Q: The target is a CcdB family protein from Paracoccus: MAQFDVYRLPDGRHLVDLQTDLVTVEASRITAPMVRPTSPLALTRLTPPVRLNDQDWVVIVPQLAAIPARNLRQRVGSLSDHADEIFRAIDILTHGF
The starting antibody Fv is: VH: EVQLQQSGPVLVKPGASVKISCKASGYKYAFLNMHWVRQSNGKSLEWIGRIYLKDESTSYKHNFKDKASLTVDKSSSTAYMELHSLTSEDSAVYYCARNFGEYWGQGTTLTVSS VL: QAVVTQESALTTSPGETVTLTCRSSTGAITAINSVNWVQEKPDHLFTGLIAGTYDRLPGVPARFSGSLIGDKAALTITGAQTEDEAIYFCALYYEGTNVFGGGTKLTVL

Folding the sequences together gives this model.
């Protein structure tokens, strides 16, 4: 379980783990949901587009939520290649810049 | 609704280069990941490569690294594949596909004839 | 590098459940691998069905589902229909590239 790991939940939702590896929180991970882009594809600085396994996704950073760590079971990839865009969106959400 | 419109069929001589276009209609940035695939002999599919619109990074299948060059024009939402040093073995139908298989272009028939 | 293998042909009947498989020469297909399924109908009409091994694409009928069965990826058609007669390709995402299988011709009689 590492920052930027992507999990598929049993109901088909996808979550990216955004919790830093430098902090231990035993029961939960802070996550954001991902959705497949639909038409129209709206790109904002708070909803960065990402590539997962050569597929287009959008990370919905404003919907950060803590998820019980025990619910993050099926890892389907990583968004570590998109860390800078995701961090920028989190910074905008939390700090305005 | 997103549509992928490819350039028309091409007939060229061996040794030529050709550039095939794939225009995504709909909204600006109607694709972010564009894949290119070819079908030879009416059955075999080969993945050629992919270009990511945001940073224009590319990935190619090993045997296409020197054959294909992928580019994009962000302002027109158009992806391009240039094919180099063509031989008769490159005769096939070439497809663009968004989100790897979600939406497909209509295909561009390439004929390389001596 | 990777070779992806599919059944060359399968026959089913309307209303039957049929399962197509997709196997990798590199080992078992797991949840961290991504397999896409694509349907080809006459006149080179390609339609994406399944992405990310499991996820039915928008507009795809509910009778299509993707899964892992043992060491293979699988496409299951629950209650096959005559319009499902087509060629079905899987593509495996492997080491930054995609590899197609040879395709399965599904006949519905």
């Amino acid at each position: 379980m590492a920052q930027f790991d992507v999990y598929r939940l049993p109901d088909g939702r996808h979550l990216v783990d955004l919790q830093t590896d430098l902090v231990t929180v035993e029961a939960s991970r802070i996550t954001a949901p991902m959705v497949r882009p639909t038409s129209p594809l709206a790109l904002t600085r708070l909803t960065p587009p990402v590539r997962l396994n050569d597929q287009d996704w959008v990370v919905i950073v404003p919907q950060l939520a803590a998820i019980p760590a025990r619910n993050l079971r099926q890892r389907v990839g990583s968004l570590s290649d998109h860390a800078d865009e995701i961090f920028r969106a989190i910074d905008i959400l939390t700090h305005g810049f | 609704e997103v549509q992928l419109q490819q350039s028309g069929p091409v007939l060229v001589k061996p040794g030529a280069s050709v550039k095939i276009s794939c225009k995504a209609s709909g909204y600006k940035y109607a694709f972010l990941n564009m894949h290119w695939v070819r079908q030879s002999n009416g059955k075999s599919l080969e993945w050629i490569g992919r270009i990511y619109l945001k940073d224009e990074s590319t990935s190619y299948k090993h045997n296409f690294k020197d054959k294909a060059s992928l580019t994009v024009d962000k302002s027109s939402s158009t992806a391009y594949m240039e094919l180099h040093s063509l031989t008769s073995e490159d005769s096939a139908v070439y497809y663009c596909a968004r989100n790897f298989g979600e939406y497909w272009g209509q295909g561009t028939t390439l004929t390389v004839s001596s | 590098q990777a070779v992806v293998t599919q059944e060359s042909a399968l026959t089913t009947s309307p209303g039957e459940t049929v399962t197509l498989t997709c196997r990798s020469s590199t080992g078992a297909i797991t949840a961290i691998n991504s397999v896409n399924w694509v349907q080809e109908k006459p006149d080179h009409l390609f339609t994406g069905l399944i992405a990310g091994t499991y996820d039915r694409l928008p507009g795809v009928p509910a009778r299509f589902s993707g899964s892992l069965i043992g060491d293979k990826a699988a496409l299951t058609i629950t209650g096959a229909q005559t319009e499902d007669e087509a060629i079905y390709f899987c593509a495996l995402y492997y080491e930054g590239t995609n590899v197609f299988g040879g395709g399965t011709k599904l006949t519905v009689l």

A: Every structure and binding outcome here is computed, and none is measured.

Q: With each chain numbered sequentially, the first round swaps heavy-chain F to L at position 31, L to K at position 32 and R to F at position 50. What happens?

A: The variant ranks far lower, so the starting design remains the baseline. There, heavy-chain L32 lies against target L43, P49 and D56, heavy-chain R50 forms a salt bridge with target D54, and heavy-chain F31 grazes target D56. The variant has no reliable pose, but losing the bridge and putting a charge beside nonpolar residues are both plausible costs.

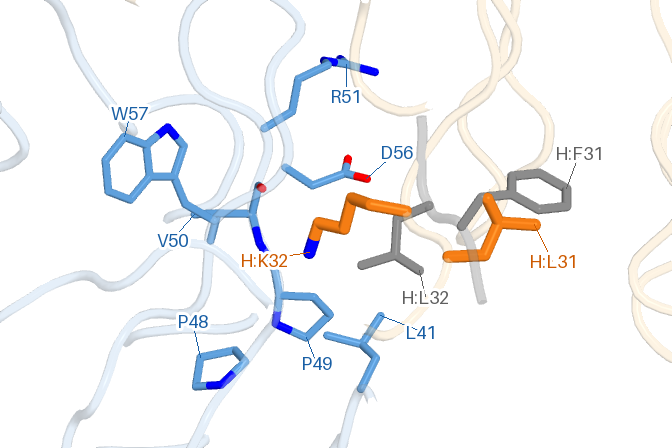
Heavy-chain L to K at position 32 and F to L at position 31, overlaid on the earlier pose, with old side chains gray, new ones orange and target residues, including P49 and D56, blue. Here and below, any dashes link polar atoms that lie close in one sampled model; the discussion ignores those that don't recur across predictions.

Q: What about heavy-chain N to S at position 33 with light-chain N to G at position 36?

A: This pair is predicted to diminish binding sharply. Heavy-chain N33 rests against target R51 and D56 and hydrogen-bonds to the latter through its backbone, while light-chain N36 only brushes target Q55. Smaller residues may leave this region poorly supported, though their placement is uncertain.

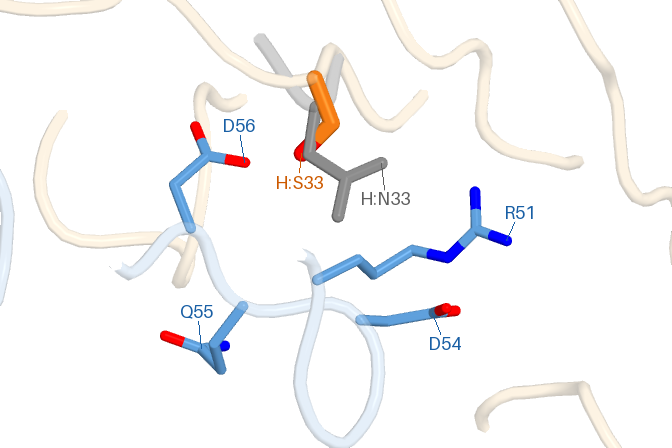
Heavy-chain N to S at position 33, superimposed on the earlier pose near target R51, D54 and D56.

Q: And heavy-chain K to R at position 28 with light-chain Y to W at position 93?

A: That is a poorer predicted binder. The arginine just reaches target L41, where lysine had no steady partner, and tryptophan keeps tyrosine's contacts with target N53 and D54. However, heavy-chain L32 and H35 lose their hydrogen bonds to target D56 and D54 respectively, and heavy-chain N33 leaves target R51. The larger ring may be nudging the interface out of register.

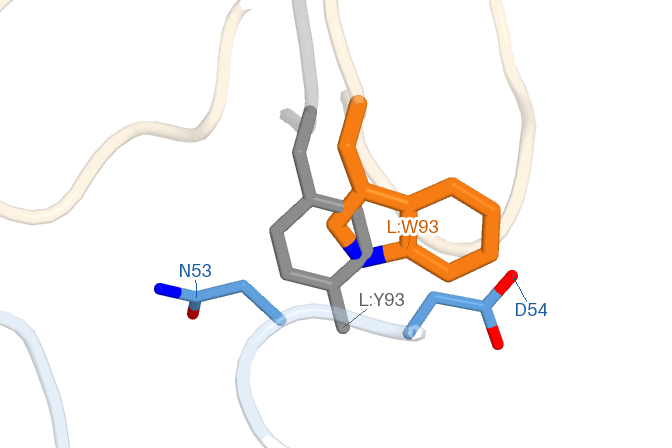
Light-chain Y to W at position 93, beside target N53 and D54.

Q: How does heavy-chain R to K at position 50 fare with light-chain Y to S at position 93?

A: It ranks lower. Both original residues press against target D54, and the variant cannot be placed with confidence. Lysine keeps the charge but lacks arginine's broad hydrogen-bonding tip, and serine removes a ring, so either could loosen the fit around that aspartate.

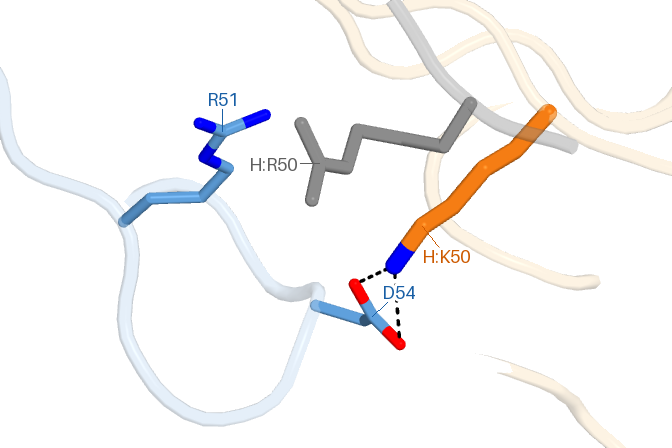
Heavy-chain R to K at position 50, with target R51 and D54.

Q: Suppose the heavy chain takes Y to F at position 27 and L to D at position 32?

A: These swaps are expected to reduce affinity greatly. Heavy-chain Y27 leans on target P40, which phenylalanine could in principle also do. Aspartate would replace leucine's nonpolar contacts with a negative charge near target D56. Repulsion is a reasonable guess, but there is no dependable pose to confirm it.

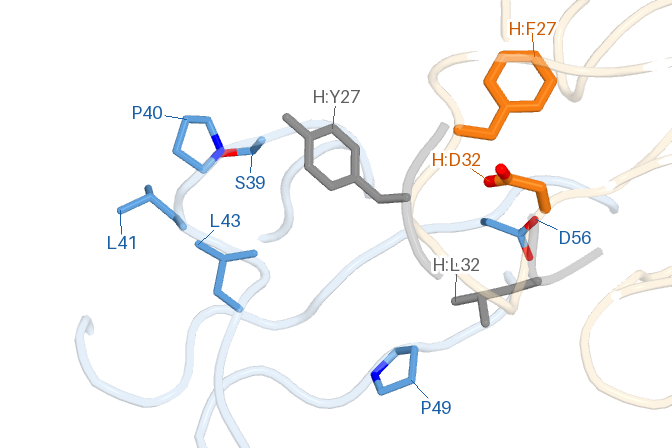
Heavy-chain L to D at position 32 and Y to F at position 27, near target P40, L43 and D56.

Q: What comes of light-chain A to P at position 31 and I to E at position 32?

A: They are predicted to boost binding, and this design becomes the baseline. Proline keeps alanine's contact with target Q74. Where isoleucine only skimmed target R75 and V76, glutamate settles against both and forms a salt bridge with the arginine. That pairing probably helps, though proline may also steady the loop. The gain comes even as heavy-chain L32 loses its backbone hydrogen bond to target D56.

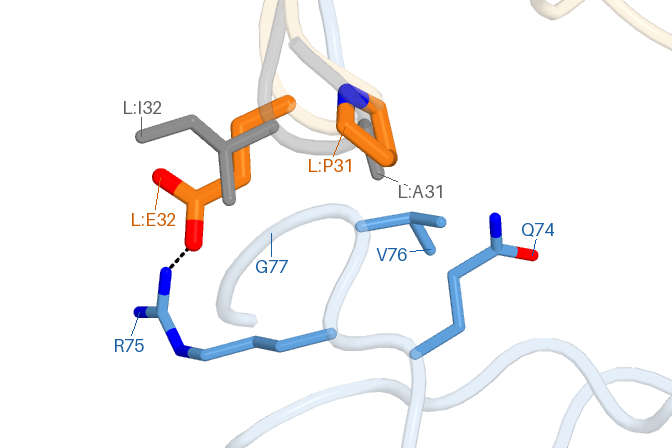
Light-chain I to E at position 32 and A to P at position 31, alongside target Q74, R75 and V76.

Q: The next round combines heavy-chain R to Q at position 50 and S to I at position 57 with light-chain E to P at position 32. Where does it land?

A: It ranks far lower and has no trustworthy pose. Neutral glutamine and proline cannot keep the salt bridges to target D54 and R75, and isoleucine lacks the hydroxyl that heavy-chain S57 offers target R51. Any of these losses could contribute.

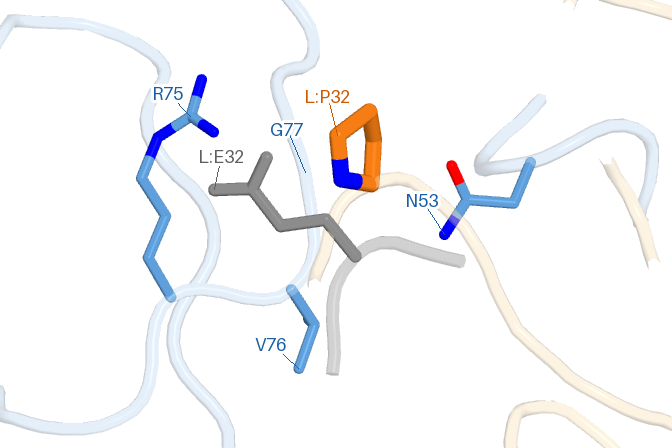
Light-chain E to P at position 32, overlaid on the earlier pose near target R75 and V76.

Q: What about heavy-chain Y to G at position 27 with light-chain G to K at position 96?

A: Predicted binding is about unchanged, and the baseline stays. Glycine gives up tyrosine's contacts with target S39 and P40, suggesting that this patch contributes little. On the light chain, a faint contact with target D54 disappears, and lysine finds no lasting partner.

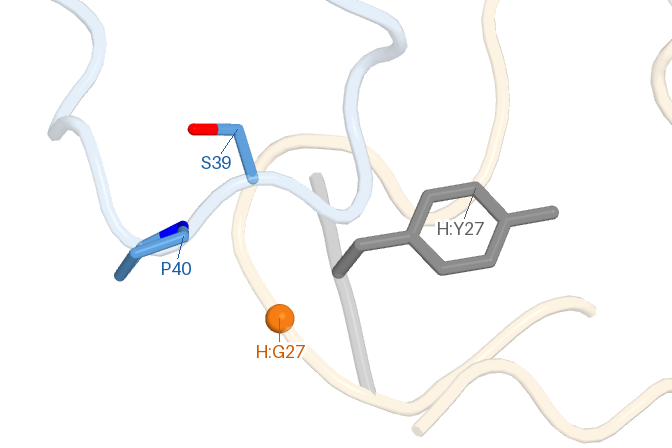
Heavy-chain Y to G at position 27, beside target S39 and P40.

Q: And heavy-chain L to R at position 32 plus N to T at position 99?

A: The result is a much poorer predicted binder, with an unresolved pose. In this baseline, heavy-chain L32 hardly meets target D56, whereas heavy-chain N99 sits against it and hydrogen-bonds to its backbone. Shorter, branched threonine may miss that bond, and arginine may crowd the same area.

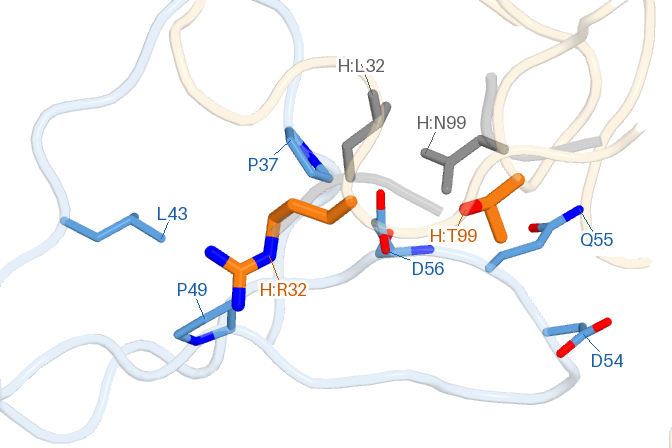
Heavy-chain L to R at position 32 and N to T at position 99, set on the earlier pose near target P37, Q55 and D56.

Q: How do heavy-chain N to Y at position 33 and N to G at position 99 do?

A: Together they are expected to reduce affinity steeply. The asparagines hydrogen-bond to the target backbone, heavy-chain N33 at target D54 and heavy-chain N99 at target D56. No convincing pose emerges, but tyrosine may be too bulky here, and glycine has no side chain to bond with.

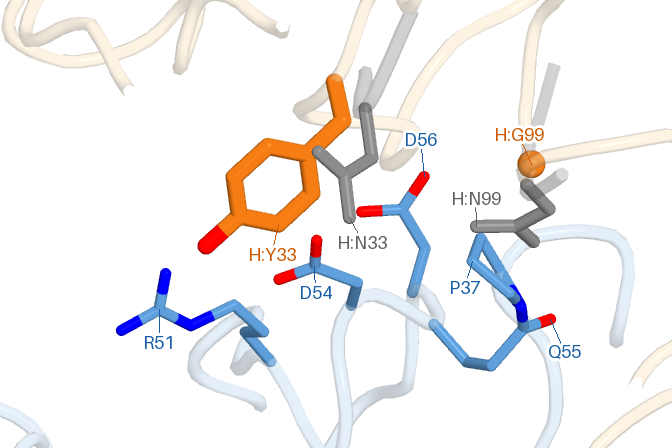
Heavy-chain N to Y at position 33 and N to G at position 99, around target D54, Q55 and D56.

Q: What follows from light-chain Y to F at position 54 and N to H at position 98?

A: This is a better predicted binder, and both swaps carry forward. Phenylalanine still lies against target R8 and Q74, without tyrosine's hydrogen bond to the glutamine. Histidine hydrogen-bonds to target D54, which asparagine scarcely reached in the preceding baseline. That bond may explain the gain, although neither swap is tested alone. Meanwhile, heavy-chain Y27 leaves target P40, and heavy-chain S57 loses its bond to target R51.

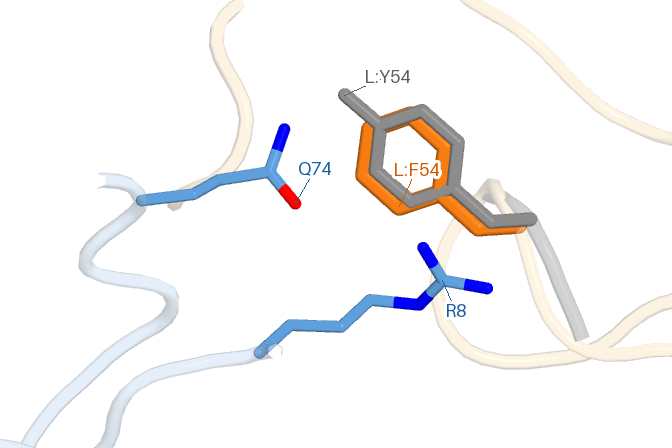
Light-chain Y to F at position 54, with target R8 and Q74.

Q: What about heavy-chain F to Y at position 100 with light-chain G to Y at position 52?

A: The combination is predicted to diminish binding severely. Heavy-chain F100 only brushes target Q55, as light-chain G52 does target R36. The new arrangement is uncertain, but sparse contact need not mean spare room, and an added hydroxyl or a whole ring may not fit.

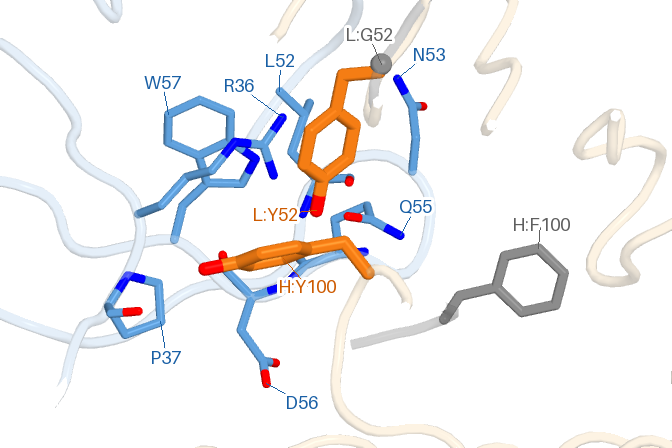
Light-chain G to Y at position 52 and heavy-chain F to Y at position 100, overlaid on the earlier pose near target R36 and Q55.

Q: And heavy-chain Y to M at position 29 together with L to R at position 32?

A: That design ranks lower. Heavy-chain Y29 covers target P37, L41 and L43, while methionine makes no steady contact. Arginine trades leucine's slight touch on target D56 for contact with target P37, apparently too little to offset uncovering the nonpolar patch.

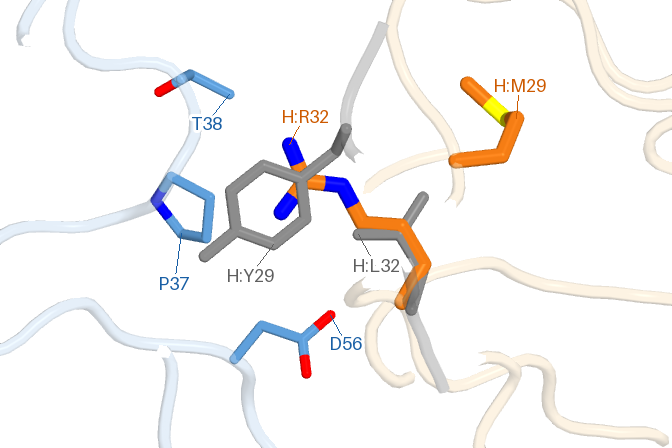
Heavy-chain Y to M at position 29 and L to R at position 32, with the old binder overlaid on the new pose near target P37, T38 and D56.

Q: What does heavy-chain S to L at position 57 do alongside light-chain A to D at position 51?

A: The pair is expected to reduce affinity. Leucine, like serine, just grazes target R51. The aspartate, a framework residue, turns alanine's marginal contacts into a salt bridge with target R36 and a hydrogen bond with target Q55. These contacts do not explain the decline, though stripping water from a charged group could cost more than the bonds repay.

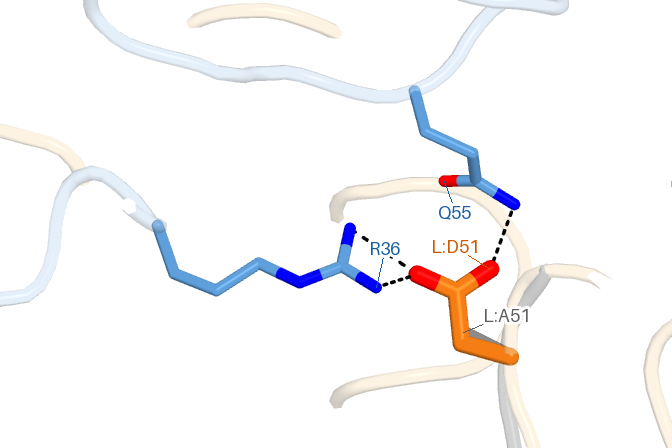
Light-chain A to D at position 51, beside target R36 and Q55.

Q: How about heavy-chain R to Y at position 50 and N to R at position 99?

A: They make a far poorer predicted binder, with no reliable placement. Tyrosine cannot replace the salt bridge to target D54, and a long arginine may not fit where asparagine nestles against target Q55 and D56.

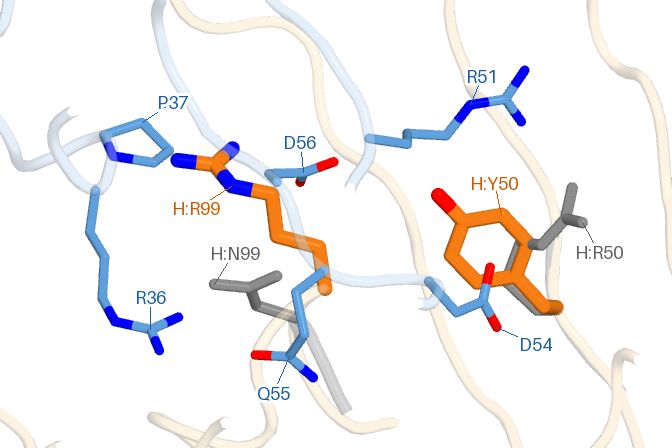
Heavy-chain N to R at position 99 and R to Y at position 50, superimposed on the earlier pose near target D54, Q55 and D56.

Q: What happens with heavy-chain L to P at position 53, plus light-chain L to N at position 57 and G to K at position 96?

A: These swaps are expected to enhance affinity, and all three join the baseline. Neither heavy-chain position 53 nor light-chain position 96 steadily touches the target before or after, and light-chain position 57 still only skims target R36. The gains appear elsewhere: heavy-chain F31 now rests on target L43, and heavy-chain L32 on target P37 and D56. Proline might reshape the neighbouring loops, but the cause is not isolated.

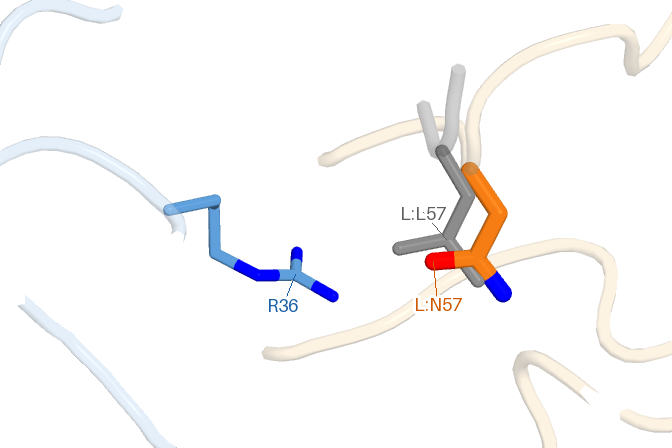
Light-chain L to N at position 57, near target R36.

Q: Which design is best overall?

A: This latest baseline ranks far higher than the start and has a confidently predicted interface. It carries heavy-chain P53 and light-chain P31, E32, F54, N57, K96 and H98.
Its sequence is: VH: EVQLQQSGPVLVKPGASVKISCKASGYKYAFLNMHWVRQSNGKSLEWIGRIYPKDESTSYKHNFKDKASLTVDKSSSTAYMELHSLTSEDSAVYYCARNFGEYWGQGTTLTVSS VL: QAVVTQESALTTSPGETVTLTCRSSTGAITPENSVNWVQEKPDHLFTGLIAGTFDRNPGVPARFSGSLIGDKAALTITGAQTEDEAIYFCALYYEKTHVFGGGTKLTVL

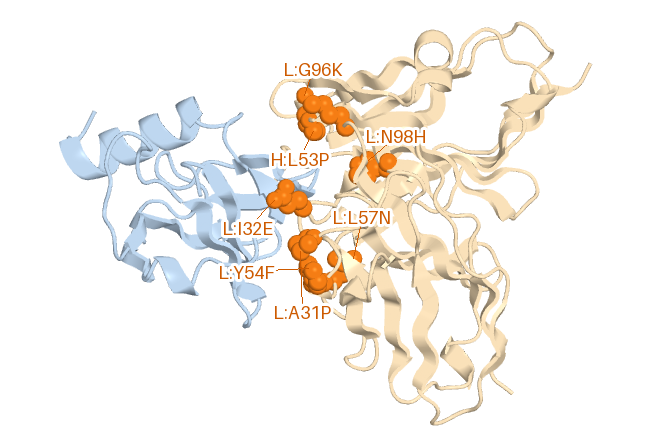
The whole final complex, with the target pale blue, the binder pale orange and side chains that differ from the start as orange spheres.

Q: So what does this target want from a binder?

A: The predictions favor a close polar fit around target D54, Q55 and D56. Heavy-chain R50 supplies the positive charge, heavy-chain N33 and N99 offer compact amides to the target backbone, light-chain H98 adds a hydrogen bond, and heavy-chain H35 and light-chain Y93 provide rings to pack against.

Around that core, they favor aromatic or aliphatic side chains at heavy-chain positions 29, 31 and 32 for the patch around target P37 and L43. On the light chain, they favor acids at positions 32 and 55, facing target R75 and R8 respectively, and a ring at position 54 against target R8 and Q74.

They disfavor replacing heavy-chain R50, N33 or N99, putting a charge at heavy-chain position 32 or light-chain position 51, resizing light-chain Y93, and adding bulk at light-chain G52 or heavy-chain F100. Because every swap comes with others, each preference remains an inference.